The target was the pyridoxamine 5'-phosphate oxidase putative domain-containing protein of Labilithrix luteola.

Target sequence: MDVVKEPSGPPTLADLALLLERGPSLLAVTRSAAMRPAIVRCCAARVVGEAVEFSVPLPEGRLAIENLDATGVVSLTAARPTTYQTIQAKGTNARRVVWPEQSDVAVAHRGRFRAETTMLGIEGPPNGFWSMTDVVVFSFVVHELFDQTPGFRSGLLALR

Starting minibinder sequence: DEDIIKRAEKLLEEFKEILKDFKEFADSGGAFDFLEIIAKEMKKLIEELKKTPDPDEREKIRKRLRPIMDFLKTQINNFESVLK

The two are predicted to dock like this:
Amino acid sequence: MDVVKEPSGPPTLADLALLLERGPSLLAVTRSAAMRPAIVRCCAARVVGEAVEFSVPLPEGRLAIENLDATGVVSLTAARPTTYQTIQAKGTNARRVVWPEQSDVAVAHRGRFRAETTMLGIEGPPNGFWSMTDVVVFSFVVHELFDQTPGFRSGLLALR
Amino acid sequence: DEDIIKRAEKLLEEFKEILKDFKEFADSGGAFDFLEIIAKEMKKLIEELKKTPDPDEREKIRKRLRPIMDFLKTQINNFESVLK
Repeated sequence: MDVVKEPSGPPTLADLALLLERGPSLLAVTRSAAMRPAIVRCCAARVVGEAVEFSVPLPEGRLAIENLDATGVVSLTAARPTTYQTIQAKGTNARRVVWPEQSDVAVAHRGRFRAETTMLGIEGPPNGFWSMTDVVVFSFVVHELFDQTPGFRSGLLALR
Repeated sequence: DEDIIKRAEKLLEEFKEILKDFKEFADSGGAFDFLEIIAKEMKKLIEELKKTPDPDEREKIRKRLRPIMDFLKTQINNFESVLK
């Protein structure tokens, strides 16, 4: 077996921004003050300076929105279907913001995501899973970035 | 091949357990639907590998299966860390 060690340096916000343009899956994990988690699939996300803005659909995200309003604690994971490139961004200061172009970005995002899953031969998710317009947008300063991309070595570790 | 099949089946069991643990914390409307789609694809590939005798076709299946397994394991670990 020809296993090659590939260095995986820390990701940058520029790396995240490029990944977000590819229509990755977007999963937000939040916590209440009592440590009750809430999880929601997000419609869109973008990097703005040192922050990430992401949209949470209603009604699906109601519990996550309550957590975000209460604690601001969030972990957002973006994962590209065809390559499994994966970056997780974490913050503790999420707050509501206005993102006027969010709906247009979300439409494009869903299109790219479906194109990616189609390339894998996977039936795409139902179109009615999340709202493109009934959303709340949050912004958080990114305190931590983690590269969770399966690599040549990561694929080997998964087999163990 | 039997080794990768056993590991993939164990991973599917772990995913099912995590889904049960998080079911009440995810809003309706499919928070886990992408992961369930990926798990379904993984299950399909496992069954195809069991039924495929040709070595070249088996390798094509394994090449698709490995990154899916790694991805799903990483997502399971992320969810477990939230419960901690």

All structures were computer models, and all effects on binding were predicted from their interfaces rather than measured.

The substitution I37M, in the binder's second helix, came out ahead of the starting design in the prediction. Isoleucine had rested against I122 and P125 of a target loop, whereas methionine kept I122 and reached T117 in the neighbouring target helix. Elsewhere, binder P67 gained contact with target P150, and binder F71 with target T86. A longer, flexible nonpolar chain may have fitted this surface more closely. The variant became the best design so far.

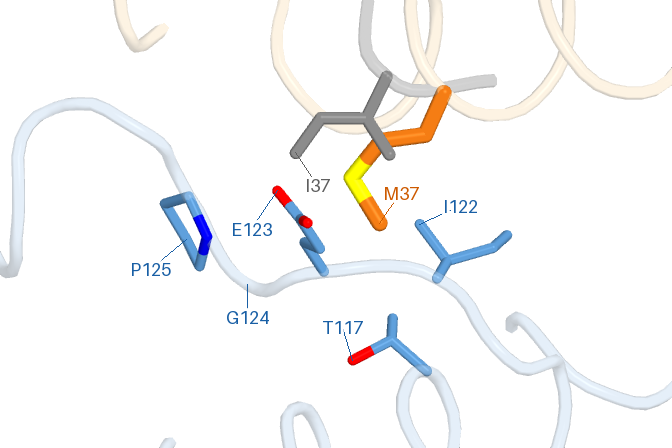
I37M beside target T117, I122, G124 and P125, with the old side chain in gray, the new one in orange and target residues in blue. These views use one predicted model apiece and draw its polar contacts as dashes; the description keeps to bonds found in a majority of the models.

A31Y, in the same helix, fell far behind in the prediction and was discarded. The alanine had only grazed target L27 and R41, and with tyrosine the binder could not be placed reliably on the target. There were thus no new contacts to interpret, although a lack of room for the ring was a plausible cause.

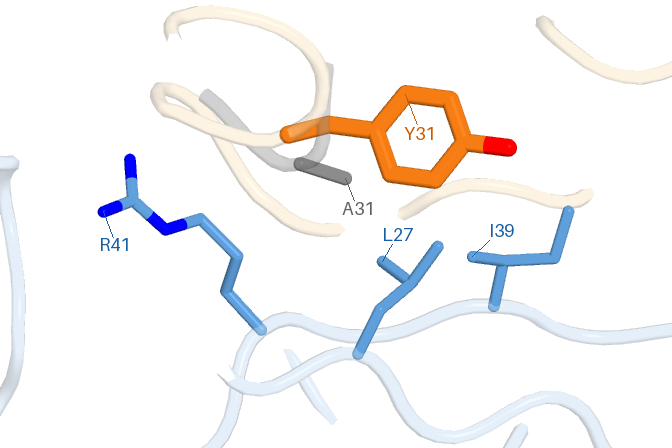
A31Y with target L27, I39 and R41.

With N78D, in the third helix, the prediction put the variant behind the best design so far. Asparagine had formed a hydrogen bond with target Q148, while aspartate bonded to target Q88 instead. The similarly sized carboxylate cannot donate a hydrogen bond and is costlier to remove from water, which may have made this a poor exchange. Asparagine was retained.

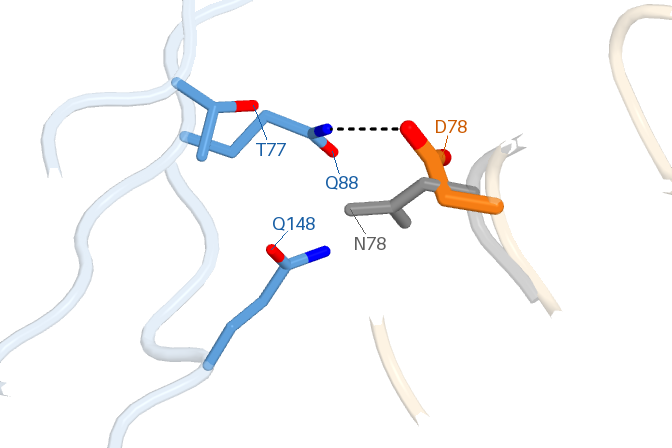
N78D with target T77, Q88 and Q148.

F71H, also in the third helix, came out far behind and was not kept. Phenylalanine had lain against target A79, Y84 and T86, and histidine held only A79 and Y84. Binder I38 also lost target Y84, while binder P67 moved from target P150 to Y84. The smaller, more polar ring probably covered this largely nonpolar patch less well.

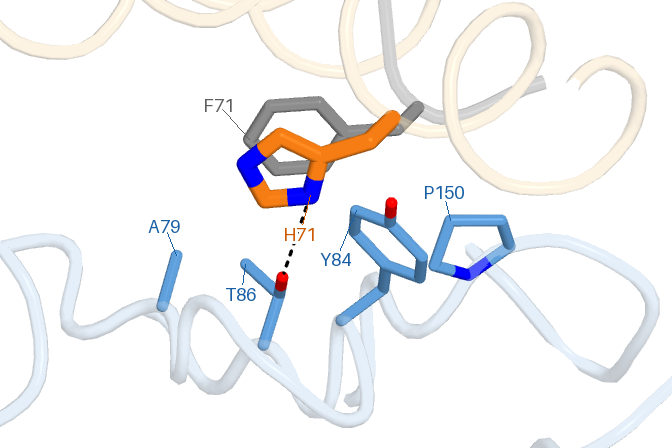
F71H with target A79, Y84, T86 and P150.

The prediction placed F79Y far behind, so phenylalanine stayed at this third-helix position. The original ring had touched L27 and I39 on the target's strands; tyrosine touched L27 and V29. The backbone hydrogen bond between binder F25 and target I39 also disappeared. The added hydroxyl may have been hard to accommodate among these aliphatic residues, shifting the binder enough to break that bond.

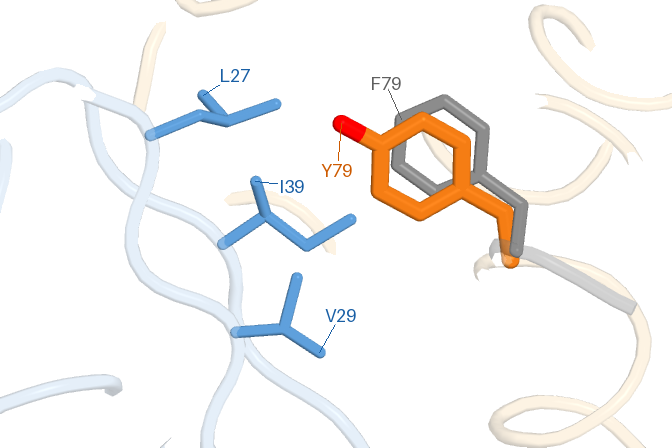
F79Y with target L27, V29 and I39.

E41R, in the binder's second helix, came out ahead in the prediction. In the I37M design, the glutamate had made no lasting contact with the target. Arginine laid its long side chain against target L120 and I122 and donated a hydrogen bond to the L120 backbone. This combination of nonpolar stem and polar tip apparently outweighed the loss of the contacts from binder P67 to target P150 and from binder F71 to target T86. I37M+E41R became the best design so far.

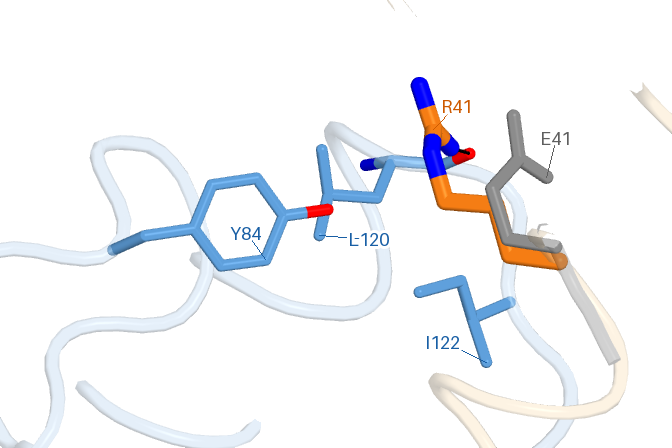
E41R with target Y84, L120 and I122.

F25Y, in the first helix, finished about level in the prediction and was not adopted. Both rings lay against target R36 and P37, and both residues made the backbone hydrogen bond to target I39. The hydroxyl seemed to be tolerated here without adding anything.

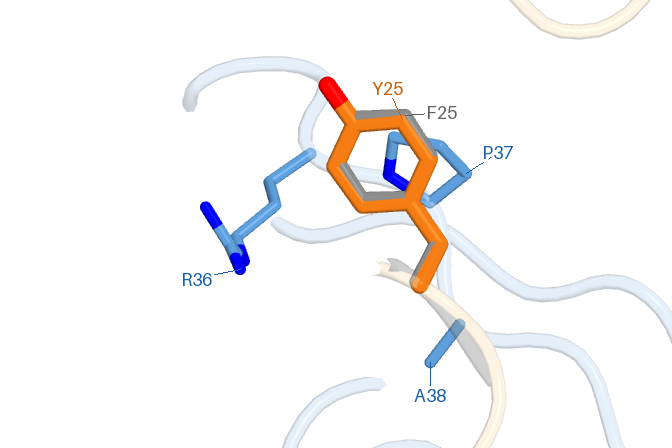
F25Y with target R36, P37 and A38.

A31L trailed far behind the best design so far and was dropped. Alanine had sat at the margin of target L27, I39 and R41, whereas leucine pressed against I39 and V40, and binder F25 lost its backbone hydrogen bond to target I39. Together with the tyrosine result, this suggested that a bulky residue at position 31 kept the binder from seating closely against the strand.

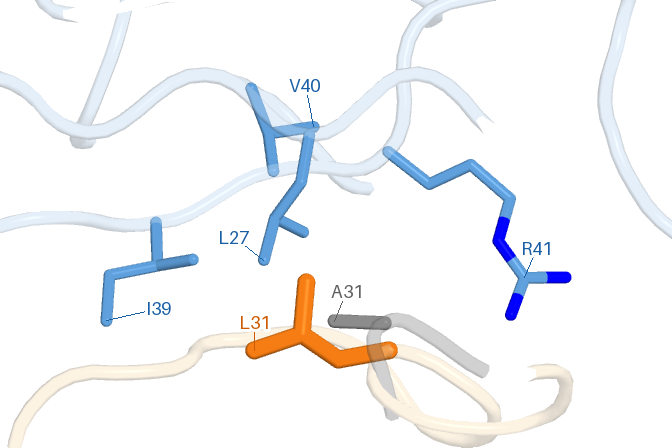
A31L with target L27, I39, V40 and R41.

For D70S, in the third helix, the prediction was essentially unchanged, and aspartate was kept. Serine touched target P150 just as aspartate had, although binder R41 lost contact with target I122. A negative charge therefore seemed dispensable at this position.

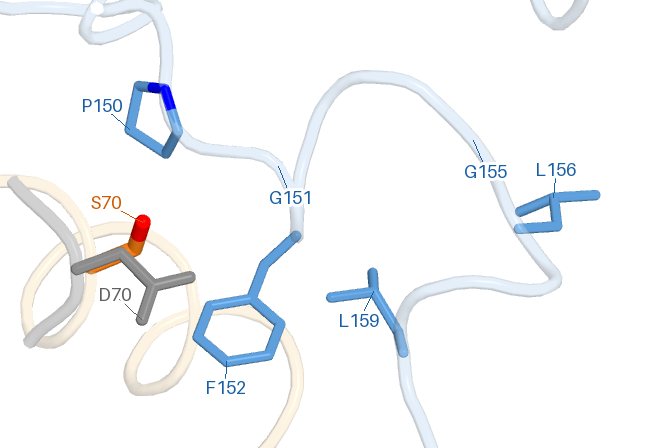
D70S with target P150, G151 and F152.

F71E came out far behind in the prediction and was rejected. Phenylalanine had covered target A79 and Y84; glutamate kept Y84 and formed a hydrogen bond to T86, but gave up A79. Binder I38 again lost target Y84. As with histidine, a polar group appeared to be a poor substitute for a broad hydrophobic ring, even with a new hydrogen bond.

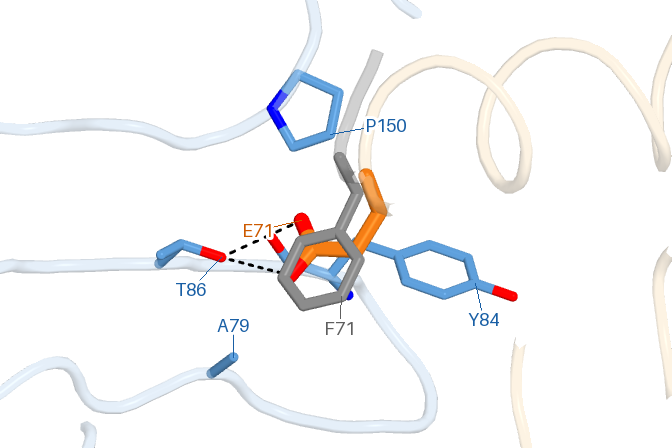
F71E with target A79, Y84, T86 and P150.

N78S also landed far behind, leaving asparagine in place. The hydrogen bond to target Q148 vanished, and serine merely brushed target Q88. Binder R41 lost target I122, and binder F79 lost target I39. Serine was probably too short to span the gap, and the results for both replacements pointed to the value of the bond to Q148.

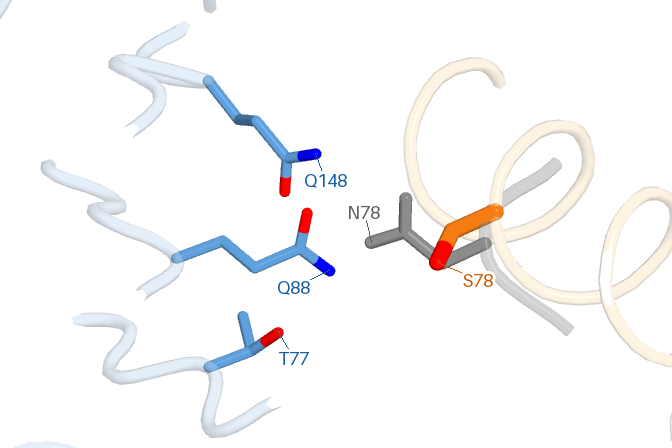
N78S with target T77, Q88 and Q148.

The variant carrying F34H, in the second helix, came out behind and was set aside. Phenylalanine had nestled against target S25, P81 and F113. Histidine kept S25 and F113, exchanged P81 for target R41, and formed hydrogen bonds to both S25 and R41. Meanwhile, binder D33 gained target P126, and the binder's own R41 lost target I122. The new polar interactions presumably did not compensate for the reduced hydrophobic contact.

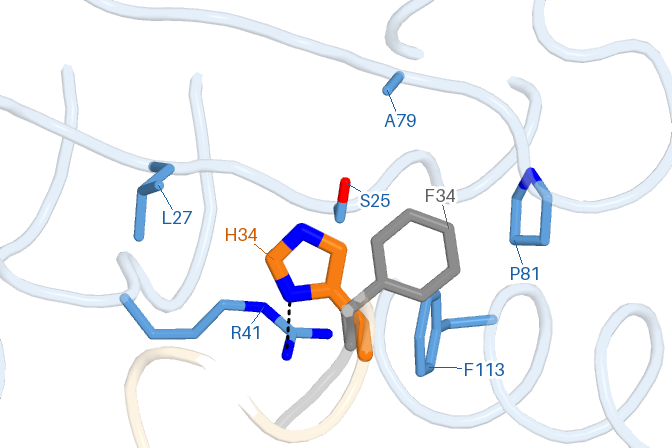
F34H with target S25, R41, P81 and F113.

D70N fell behind the best design so far and was not carried forward. Asparagine touched target P150, as aspartate had, so the contacts did not explain the result. Nor did loss of charge alone, since neutral serine had been tolerated.

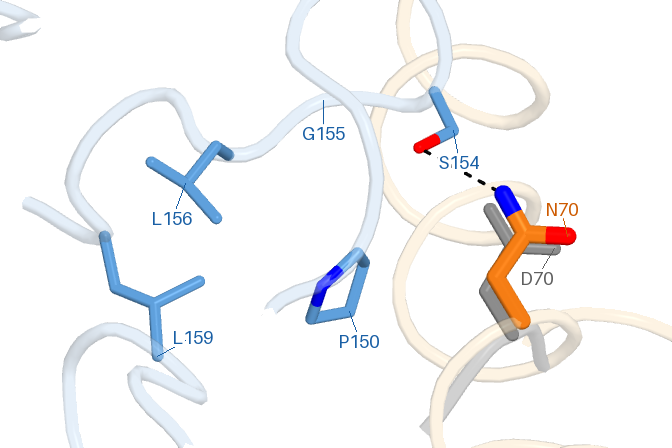
D70N with target P150, G155 and L156.

In the prediction, F25M came out behind, and phenylalanine was retained. Methionine still touched target P37 but lost both the contact with target R36 and the backbone hydrogen bond to target I39, while binder P67 regained target P150. Because tyrosine had preserved what methionine lost, an aromatic ring probably helped to hold this part of the binder's backbone in position.

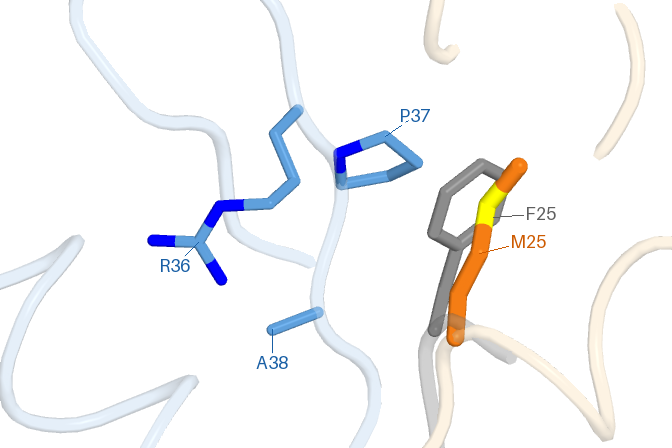
F25M with target R36, P37 and A38.

R41W in the binder slipped behind the best design so far and was discarded. Tryptophan covered target L120 and I122, as arginine had, but made no hydrogen bond to the L120 backbone. Binder I38 lost target Y84, although a salt bridge appeared between binder K63 and target D2. Arginine's advantage over both glutamate and tryptophan seemed to lie in making the nonpolar contact and the hydrogen bond together.

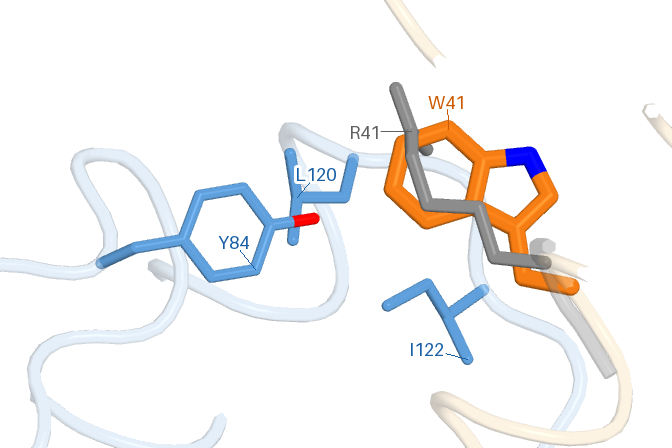
R41W with target Y84, L120 and I122.

F22L, in the first helix, came out ahead in the prediction. Leucine touched target I39, as phenylalanine had, and the differences lay elsewhere: the backbones of binder S81 and V82 gained hydrogen bonds to target R31, while binder F79 lost target I39. The smaller side chain may have let the end of the third helix settle nearer the target. I37M+E41R+F22L became the best design so far.

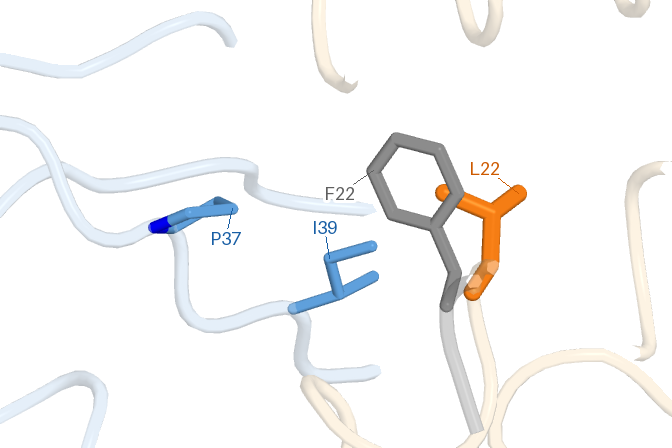
F22L with target P37 and I39.

D70E drew roughly level in the prediction and was not adopted. Glutamate kept the contact with target P150 and added a hydrogen bond to the backbone of target G151. The bond brought no evident benefit, perhaps because water could satisfy these groups equally well.

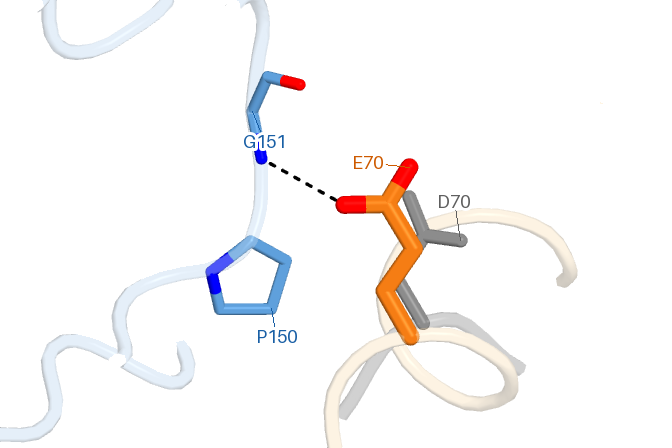
D70E with target P150 and G151.

The best design overall was I37M+E41R+F22L, which came out far ahead of the starting design in the prediction and had a confidently modelled interface.

Final minibinder sequence: DEDIIKRAEKLLEEFKEILKDLKEFADSGGAFDFLEMIAKRMKKLIEELKKTPDPDEREKIRKRLRPIMDFLKTQINNFESVLK

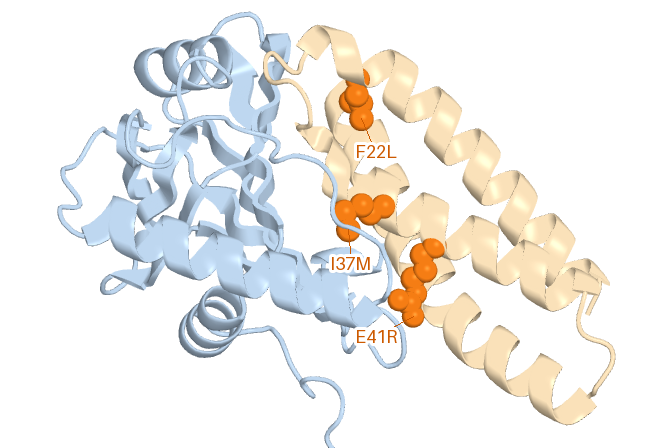
The final complex, with the target in pale blue, the binder in pale orange and the side chains that differ from the start as orange spheres.

Overall, the predictions favored a hydrophobic binder face supported by well-placed hydrogen bonds. Phenylalanine was preferred at binder position 34 against target S25, P81 and F113, at 71 against target A79 and Y84, and at 79 against target L27. Position 25 called for an aromatic ring beside target R36 and P37, with its backbone bonded to target I39. Near I39, leucine was favored over phenylalanine at 22, and small alanine at 31. Around target I122, the predictions favored flexible methionine at 37 and arginine at 41, the latter bonding to the backbone of target L120. Asparagine suited position 78, opposite target Q148, while 70 accepted aspartate, serine or glutamate but fared worse with asparagine. The changes to avoid were bulk at 31, greater polarity at 34, 71 or 79, and those that sacrificed the hydrogen bonds to target I39, L120 or Q148.